Engineer: The target is a DsbA family protein from Blastomonas marina: MMLKQITAAFAAVLAIGAAPPQSKNFVTNVTRTATGSHLIGNPEAKDTLVEFVSYTCGHCAAFEREGAELMKAQYVATGRMKFEVRHRVLNVVDMTVATGVHCLPTAKFFTAHSAMLRSQDKWLAKASSATASQQARWKAGTPRDKMRAVASDIGLYDMLVRHGLSRSQLDNCFGDPAVYQPITDQTAAASKRGINGTPTFELNGVRLAAITARDVLFVLENAIKR

The starting design is an 85-residue minibinder: MIEELKREILELIDEINGDEKKSLRVFYRAVRVDGDGSPKIIIAISLVDDDDPFDYEFKVFLIDERNVTEDELREIIRYLRRLNR

Predicted starting complex, target first:
């Protein structure tokens, strides 16, 4: 089904002759907001979808695998909508992954964000099987000490070092409040508004009942008309 | 030349997805949308590596449905060749 659909649409596109230059594609336009959240899309779009996310939440991983690509292609790339990720941290493993992803340059955020959620089952299995000794280290010492212990135990160093960060850069980020405090602040702000579960979606500040790929896309189709 | 470029794109996709020795897969979607006054085709490609899940890419090509160019097709070919290594 998907292959036939792709082939037919692709063939139709290829049948047309010479054309003007491509329209602007906004899926690579990434900015970091004043509160440290990450925004992708057309800055002039009137509509913004916000996702409050946890890296350890199974439903967040499911949305990323099942809906995020279509949402970005149909609404973000076309300039019809902005998409913003805010953190609602549920535990120290979530906090460590979020801090590690924030250590990357702004332009790389959404790629790393998606990769961590799409691979959740692999690294989360290591966290889920942690010994009592490992879990004790996740609670001991400074924020840097805690996050270094988690990162080692779930293999985060290997994942992020391979993609452009040194181990010392990661350790510096784990010890740098300028990197991790915005994540803590986003979580506190979400909690004050009664956002205690993830994923939670808001369209233009209005909280949605929808949390699955299908339901979110249905809301967008009815709400974002151009 | 347009027809030859179209053929190369289709062949590259088949090569990538058909290679049993690689864990790399291209997911490919074309969606019709109304844009800034002319119909557009969104060609969205995601690369997934079953052996290295952090090696993930997502690429979108936004093409005017009525008028495709050699430059647009060559851009897609360059992207697919990079995936095929």
């Amino acid at each position: 089904m998907m292959l036939k659909q792709i082939t037919a649409a692709f063939a139709a596109v290829l049948a047309i002759g010479a054309a003007p230059p491509q329209s602007k594609n906004f899926v690579t336009n990434v900015t970091r907001t004043a509160t440290g959240s990450h925004l992708i899309g057309n800055p002039e779009a009137k509509d913004t979808l916000v996702e409050f996310v946890s890296y350890t939440c199974g439903h967040c991983a499911a949305f990323e695998r099942e809906g995020a690509e279509l949402m970005k292609a149909q609404y973000v790339a076309t300039g019809r909508m902005k998409f913003e990720v805010r953190h609602r941290v549920l535990n120290v493993v979530d906090m460590t992954v979020a801090t590690g992803v924030h250590c990357l340059p702004t332009a790389k955020f959404f790629t790393a964000h998606s990769a961590m959620l799409r691979s959740q089952d692999k690294w989360l299995a290591k966290a889920s099987s942690a010994t009592a000794s490992q879990q004790a280290r996740w609670k001991a010492g400074t924020p840097r000490d805690k996050m270094r212990a988690v990162a080692s135990d779930i293999g985060l160093y290997d994942m992020l070092v391979r993609h452009g960060l040194s181990r010392s850069q990661l350790d510096n980020c784990f010890g740098d409040p300028a990197v991790y405090q915005p994540i803590t602040d986003q979580t506190a702000a979400a909690s004050k508004r009664g956002i205690n579960g993830t994923p939670t979606f808001e369209l233009n500040g209005v909280r949605l009942a929808a949390i699955t790929a299908r339901d979110v896309l249905f809301v967008l189709e009815n709400a974002i008309k151009r | 030349m347009i027809e030859e470029l179209k053929r190369e794109i289709l062949e590259l996709i088949d090569e990538i997805n058909g290679d049993e020795k690689k864990s790399l897969r291209v997911f490919y979607r074309a969606v019709r949308v109304d844009g800034d006054g002319s119909p557009k085709i969104i060609i969205a490609i995601s690369l997934v590596d079953d052996d290295d899940p952090f090696d993930y890419e997502f690429k979108v090509f936004l093409i005017d449905e009525r008028n495709v160019t050699e430059d647009e097709l060559r851009e897609i070919i360059r992207y697919l060749r990079r995936l095929n290594r």

Where do they meet?

Analyst: Every structure and binding outcome here is computed, not measured. The binder's strands lie against a mostly helical target surface that includes E69, A73, A115 and R118, bordered by loop residues N25 and T78. A binder loop reaches toward target K122, M159 and R162. Each design mutates the parent, meaning the best binder so far.

Engineer: Binder Y56 hydrogen-bonds to target E69 and lies against S114, A115 and R118. Binder F58 touches target V27, E69 and K72, while binder I76 has no steady contact. Do Y56D, F58H and I76F improve affinity?

Analyst: No, predicted affinity drops sharply, and no reliable pose emerges. Replacing both large rings probably costs packing, and aspartate may repel target E69.

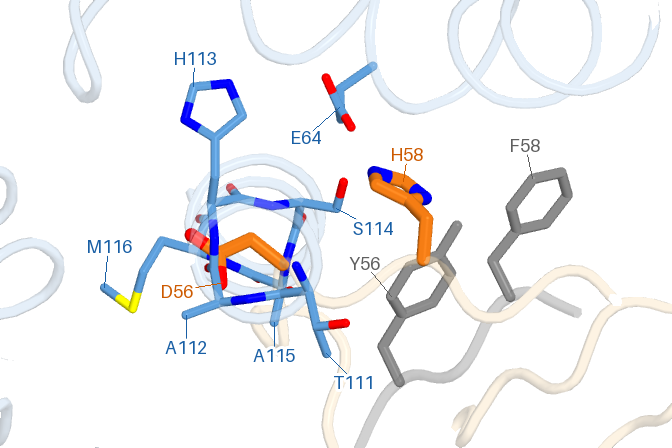
Y56D and F58H overlaid on the parent's pose near target S114 and A115, with old side chains gray, new ones orange and target residues blue. In every panel, a dashed line is a polar contact in that particular model; the text counts only contacts that most of the models share.

Engineer: Should I prioritize V33I, G37E and F54Y? Of these binder loop residues, only F54 has steady contacts, with target A112, A115, M116, M159, L160 and H163.

Analyst: Yes, predicted binding rises, making this the parent. The pose shifts: binder I33 meets target T78, Y54 rests on target M159 and R162, and binder E37 stays free. Binder F27 also gains packing against target L70, and R29 a hydrogen bond to target Q74. This wider engagement may explain the gain.

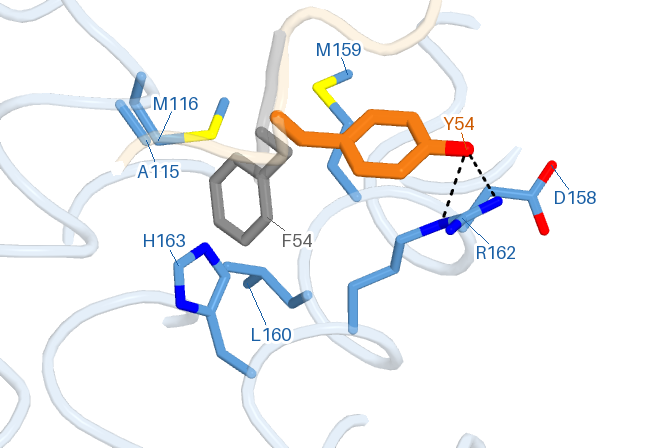
F54Y near target M159, R162 and H163.

Engineer: Binder V48, on the second strand, grazes target R118, and binder N67 has no steady partner. Is the V48E, N67G design predicted to bind more strongly?

Analyst: Yes, it appears stronger and becomes the parent. Binder E48 forms a salt bridge with target R118, while G67 makes no contact. Pairing opposite charges is the likely benefit, though neither mutation is isolated.

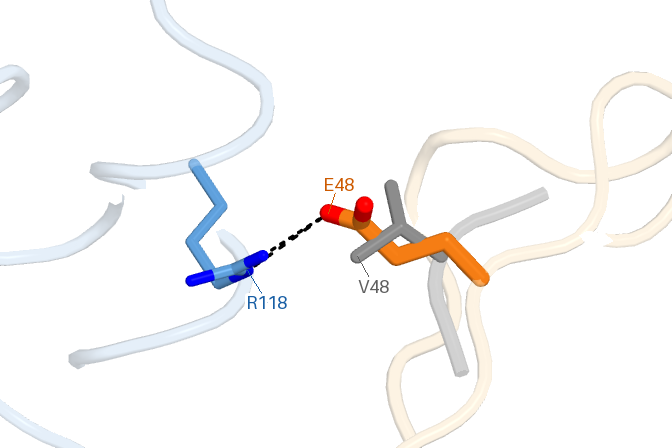
V48E beside target R118.

Engineer: On the binder's strands, K40 touches target S23, F58 target E69 and K72, and L62 target N25 and T78. Do K40R, F58R and L62I favour or disfavour binding?

Analyst: They strongly disfavour predicted binding, leaving no dependable pose. Trading a flat, nonpolar ring for flexible, charged arginine is the most drastic change and my main suspect.

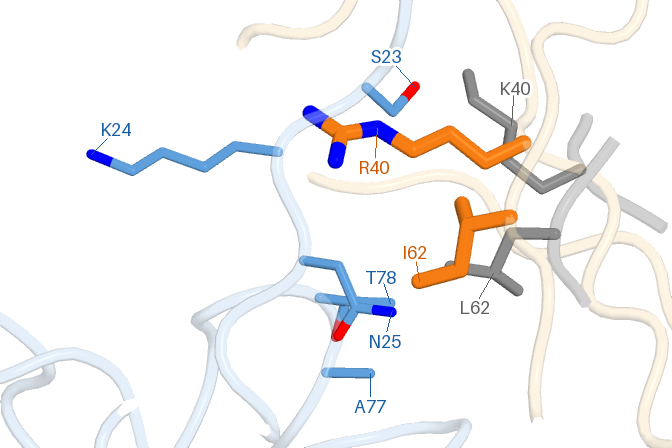
L62I and K40R near target S23, N25 and T78.

Engineer: Binder R25 forms a salt bridge with target E69 but sits near positive target R118. Binder D55 brushes target R162. Is it correct that R25N with D55F outperforms the parent?

Analyst: No, modelled performance is on par, so the parent stays. The pose shifts, and neither new residue holds a contact. Losing an attraction and a repulsion together may roughly cancel.

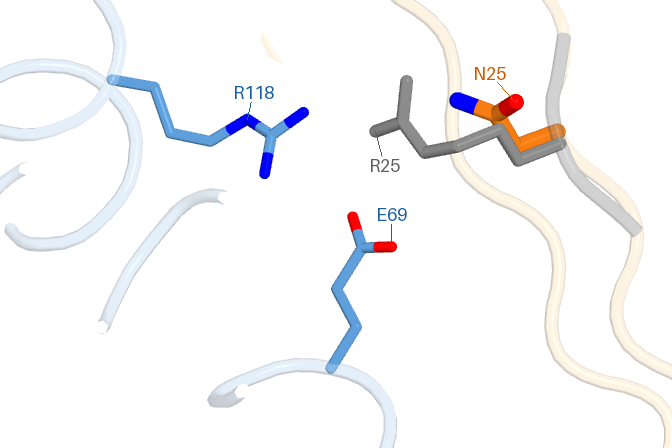
R25N with target E69 and R118.

Engineer: Neither binder L24, on the first strand, nor D36, in a loop, steadily touches the target. Do L24A and D36E improve affinity?

Analyst: Yes, computed affinity improves, and both carry forward. Neither new residue engages the target, and binder V60 loses its packing against target A73 and A77. The contacts don't explain this gain.

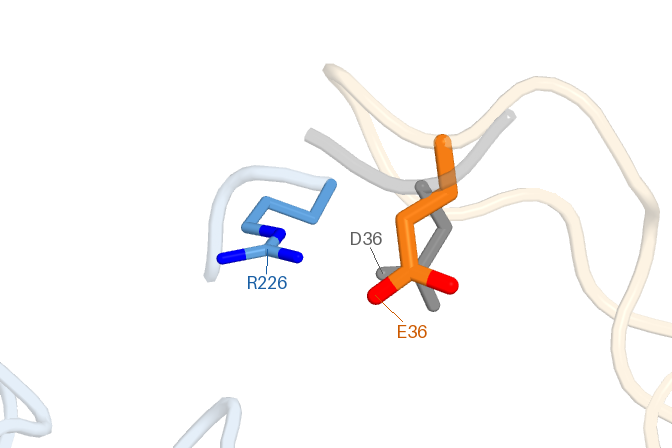
D36E with target R226.

Engineer: Binder I42 rests on target A73 and T78, and binder D52 pairs with target R162. Should I prioritize I42M with D52E?

Analyst: There's no particular reason to; predicted binding is essentially unchanged, and the parent stays. In a shifted pose, M42 keeps only target A73, and E52 bridges to target K126 instead. Binder D50 gains a salt bridge with target K122, but Y54 leaves target M159, so gains and losses plausibly balance.

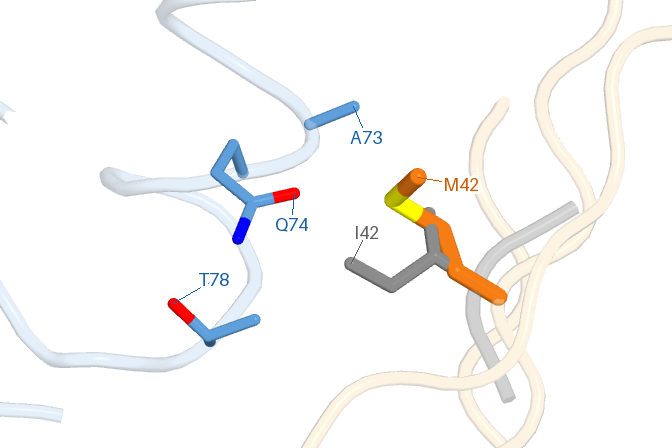
I42M near target A73, Q74 and T78.

Engineer: Binder D34 lies against target R226. Binder V60 touches target V27 and N25, hydrogen-bonding to the latter through the backbone. Is the D34N, V60Q design predicted to bind more strongly?

Analyst: No, it appears far weaker, and the prediction cannot place it reliably. Valine suits strands and packs compactly, so longer, polar glutamine may disturb both the fit and that backbone bond. D34N could also contribute.

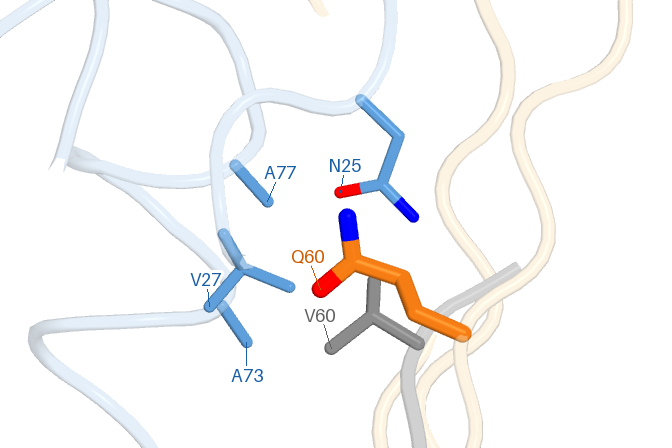
V60Q overlaid on the parent's pose near target N25 and V27.

Engineer: Binder D34 contacts target R226, and binder E48 has its salt bridge to target R118. Does D34G with E48Y favour or disfavour binding?

Analyst: It disfavours binding in the prediction. The pose moves, with G34 only skimming target R226 and Y48 only skimming target R118. Neutral tyrosine cannot replace the charge pair, which is a likely cost.

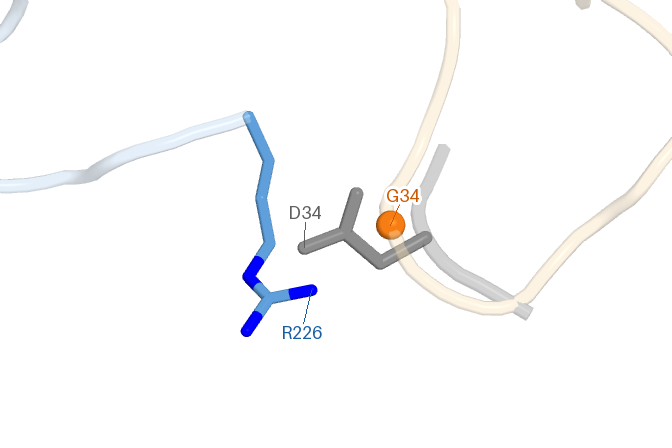
D34G beside target R226.

Engineer: Binder Y56 and F58, on the third strand, both contact target E69, and the tyrosine also covers target S114, A115 and R118. Is it correct that Y56E with F58L outperforms the parent?

Analyst: No, it is predicted to underperform badly, with no trustworthy pose. Glutamate would put a negative charge where tyrosine hydrogen-bonds to acidic target E69, and leucine may substitute poorly for a flat ring.

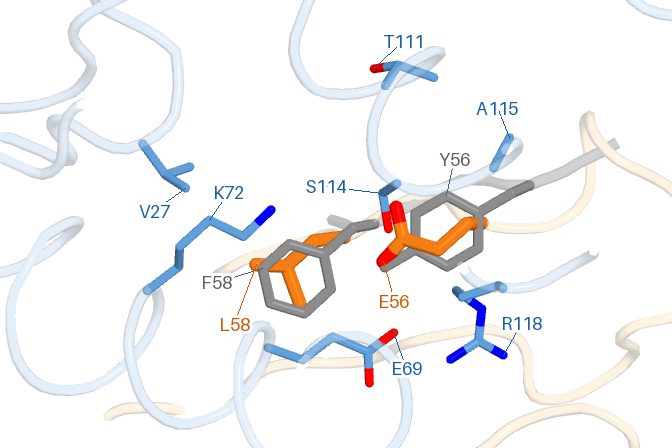
Y56E and F58L near target E69, K72 and R118.

Engineer: Binder I33 touches target T78, E48 pairs with target R118, and binder L62 sits against target N25 and T78. Do I33D, E48M and L62Y improve affinity?

Analyst: No, expected affinity drops steeply. In the altered pose, D33 loses contact, M48 touches target R118 without a salt bridge, and Y62 meets target K24 and T78. Binder R29 also approaches positive target R226. Lost packing and poorer charge matching probably add up.

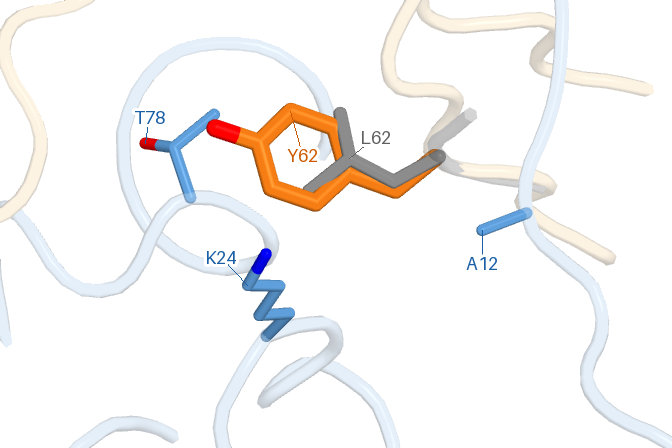
L62Y near target K24 and T78, with the parent overlaid on the new pose.

Engineer: Should I prioritize I42M, Y56E and F58Y? Binder I42 contacts target A73 and T78, while both aromatic residues meet target E69.

Analyst: No, deprioritize it; predicted binding falls a long way, without a credible pose. I42M is tolerated alongside D52E, and F58Y keeps a ring, so suspicion falls mainly on Y56E. An acid there fares badly in each combination.

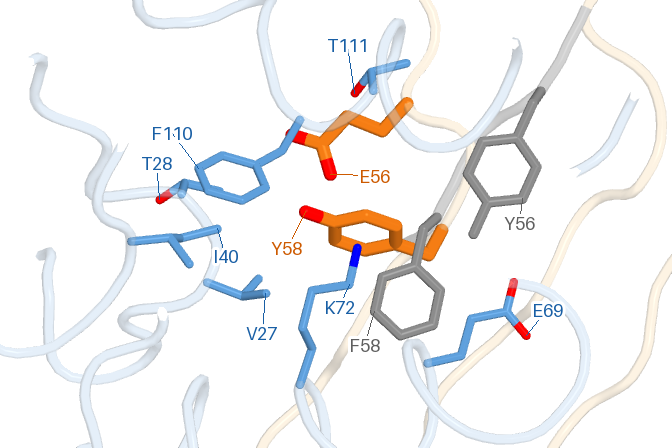
Y56E and F58Y overlaid on the parent's pose near target V27, E69 and K72.

Engineer: Binder D34 touches target R226, and binder Y54 now lies on target S119, M159 and R162. Is the D34G, Y54V design predicted to bind more strongly?

Analyst: No, it appears comparable, so the parent stands. Binder G34 hardly reaches target R226, while V54 keeps target M159 and R162 and adds a backbone hydrogen bond to target H163. Binder E48 gains a salt bridge to target R65. A ring seems optional at 54, and tolerating D34G here points to E48Y as the earlier liability.

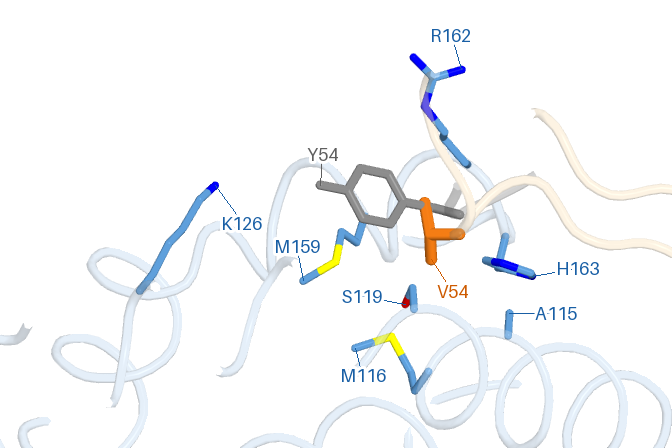
Y54V near target M159, R162 and H163.

Engineer: Binder R32 grazes target R226, binder E36 has no steady partner, and F58 rests on target E69. Do R32E, E36D and F58Q favour or disfavour binding?

Analyst: They heavily disfavour modelled binding, and no pose is convincing. F58Q removes the only firm contact among these residues, so losing the ring is the likeliest cause, although E36D also undoes part of an earlier successful pair.

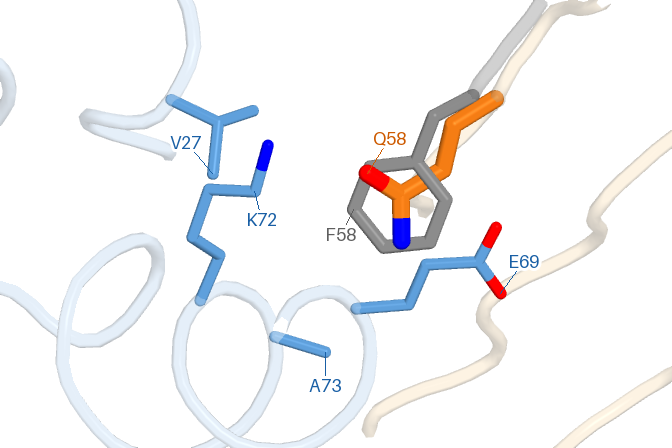
F58Q near target V27, E69 and K72.

Engineer: Binder A30 has no steady contact, I42 touches target A73 and T78, and binder L62 touches target N25 and T78. Is it correct that A30K, I42V and L62V together outperform the parent?

Analyst: Correct, this design is predicted to outperform it and takes its place. Binder K30 stays free, V42 keeps target A73, and V62 meets target N25 and A77. On the binder's first strand, F27 moves to target E69, R29 trades target Q74 for L70, and binder V31 gains target R80. Smaller, strand-friendly valines may let the sheet settle better, but no mutation is isolated.

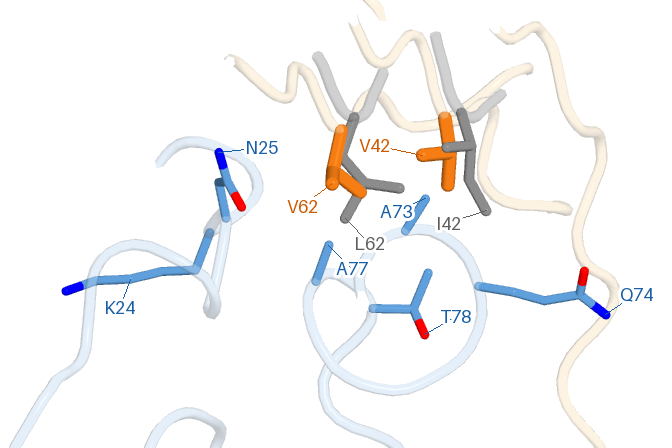
L62V and I42V near target N25, A73, A77 and T78.

Engineer: Which design is best overall?

Analyst: That one, carrying L24A, A30K, V33I, D36E, G37E, I42V, V48E, F54Y, L62V and N67G. It is predicted to bind far better than the start, with a confidently modelled interface: MIEELKREILELIDEINGDEKKSARVFYRKVRIDGEESPKIVIAISLEDDDDPYDYEFKVFVIDERGVTEDELREIIRYLRRLNR

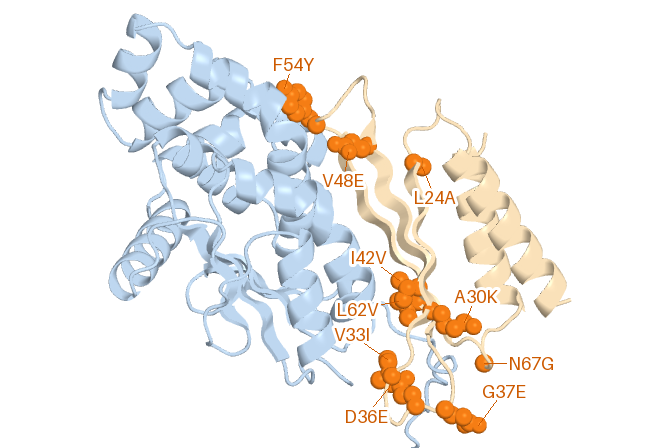
The final complex, with the target pale blue, the binder pale orange and side chains that differ from the start as orange spheres.

Engineer: What does this target want from a binder?

Analyst: The predictions favour a sheet centred on target E69, with binder Y56 and S46 hydrogen-bonding to it and the ring of F58 lying against it. They favour glutamate at binder 48, opposite target R118, and compact nonpolar residues at binder 42, 60 and 62, facing target A73, N25, V27 and A77. In the binder's loops, isoleucine appears to suit 33, while 54 accepts tyrosine or valine against target M159.

Because the mutations come in groups, each preference is an inference. The predictions argue against acids at binder 33 or 56, replacing F58, glutamine at 60, a bulky ring at 62, and giving up the negative charge at 48.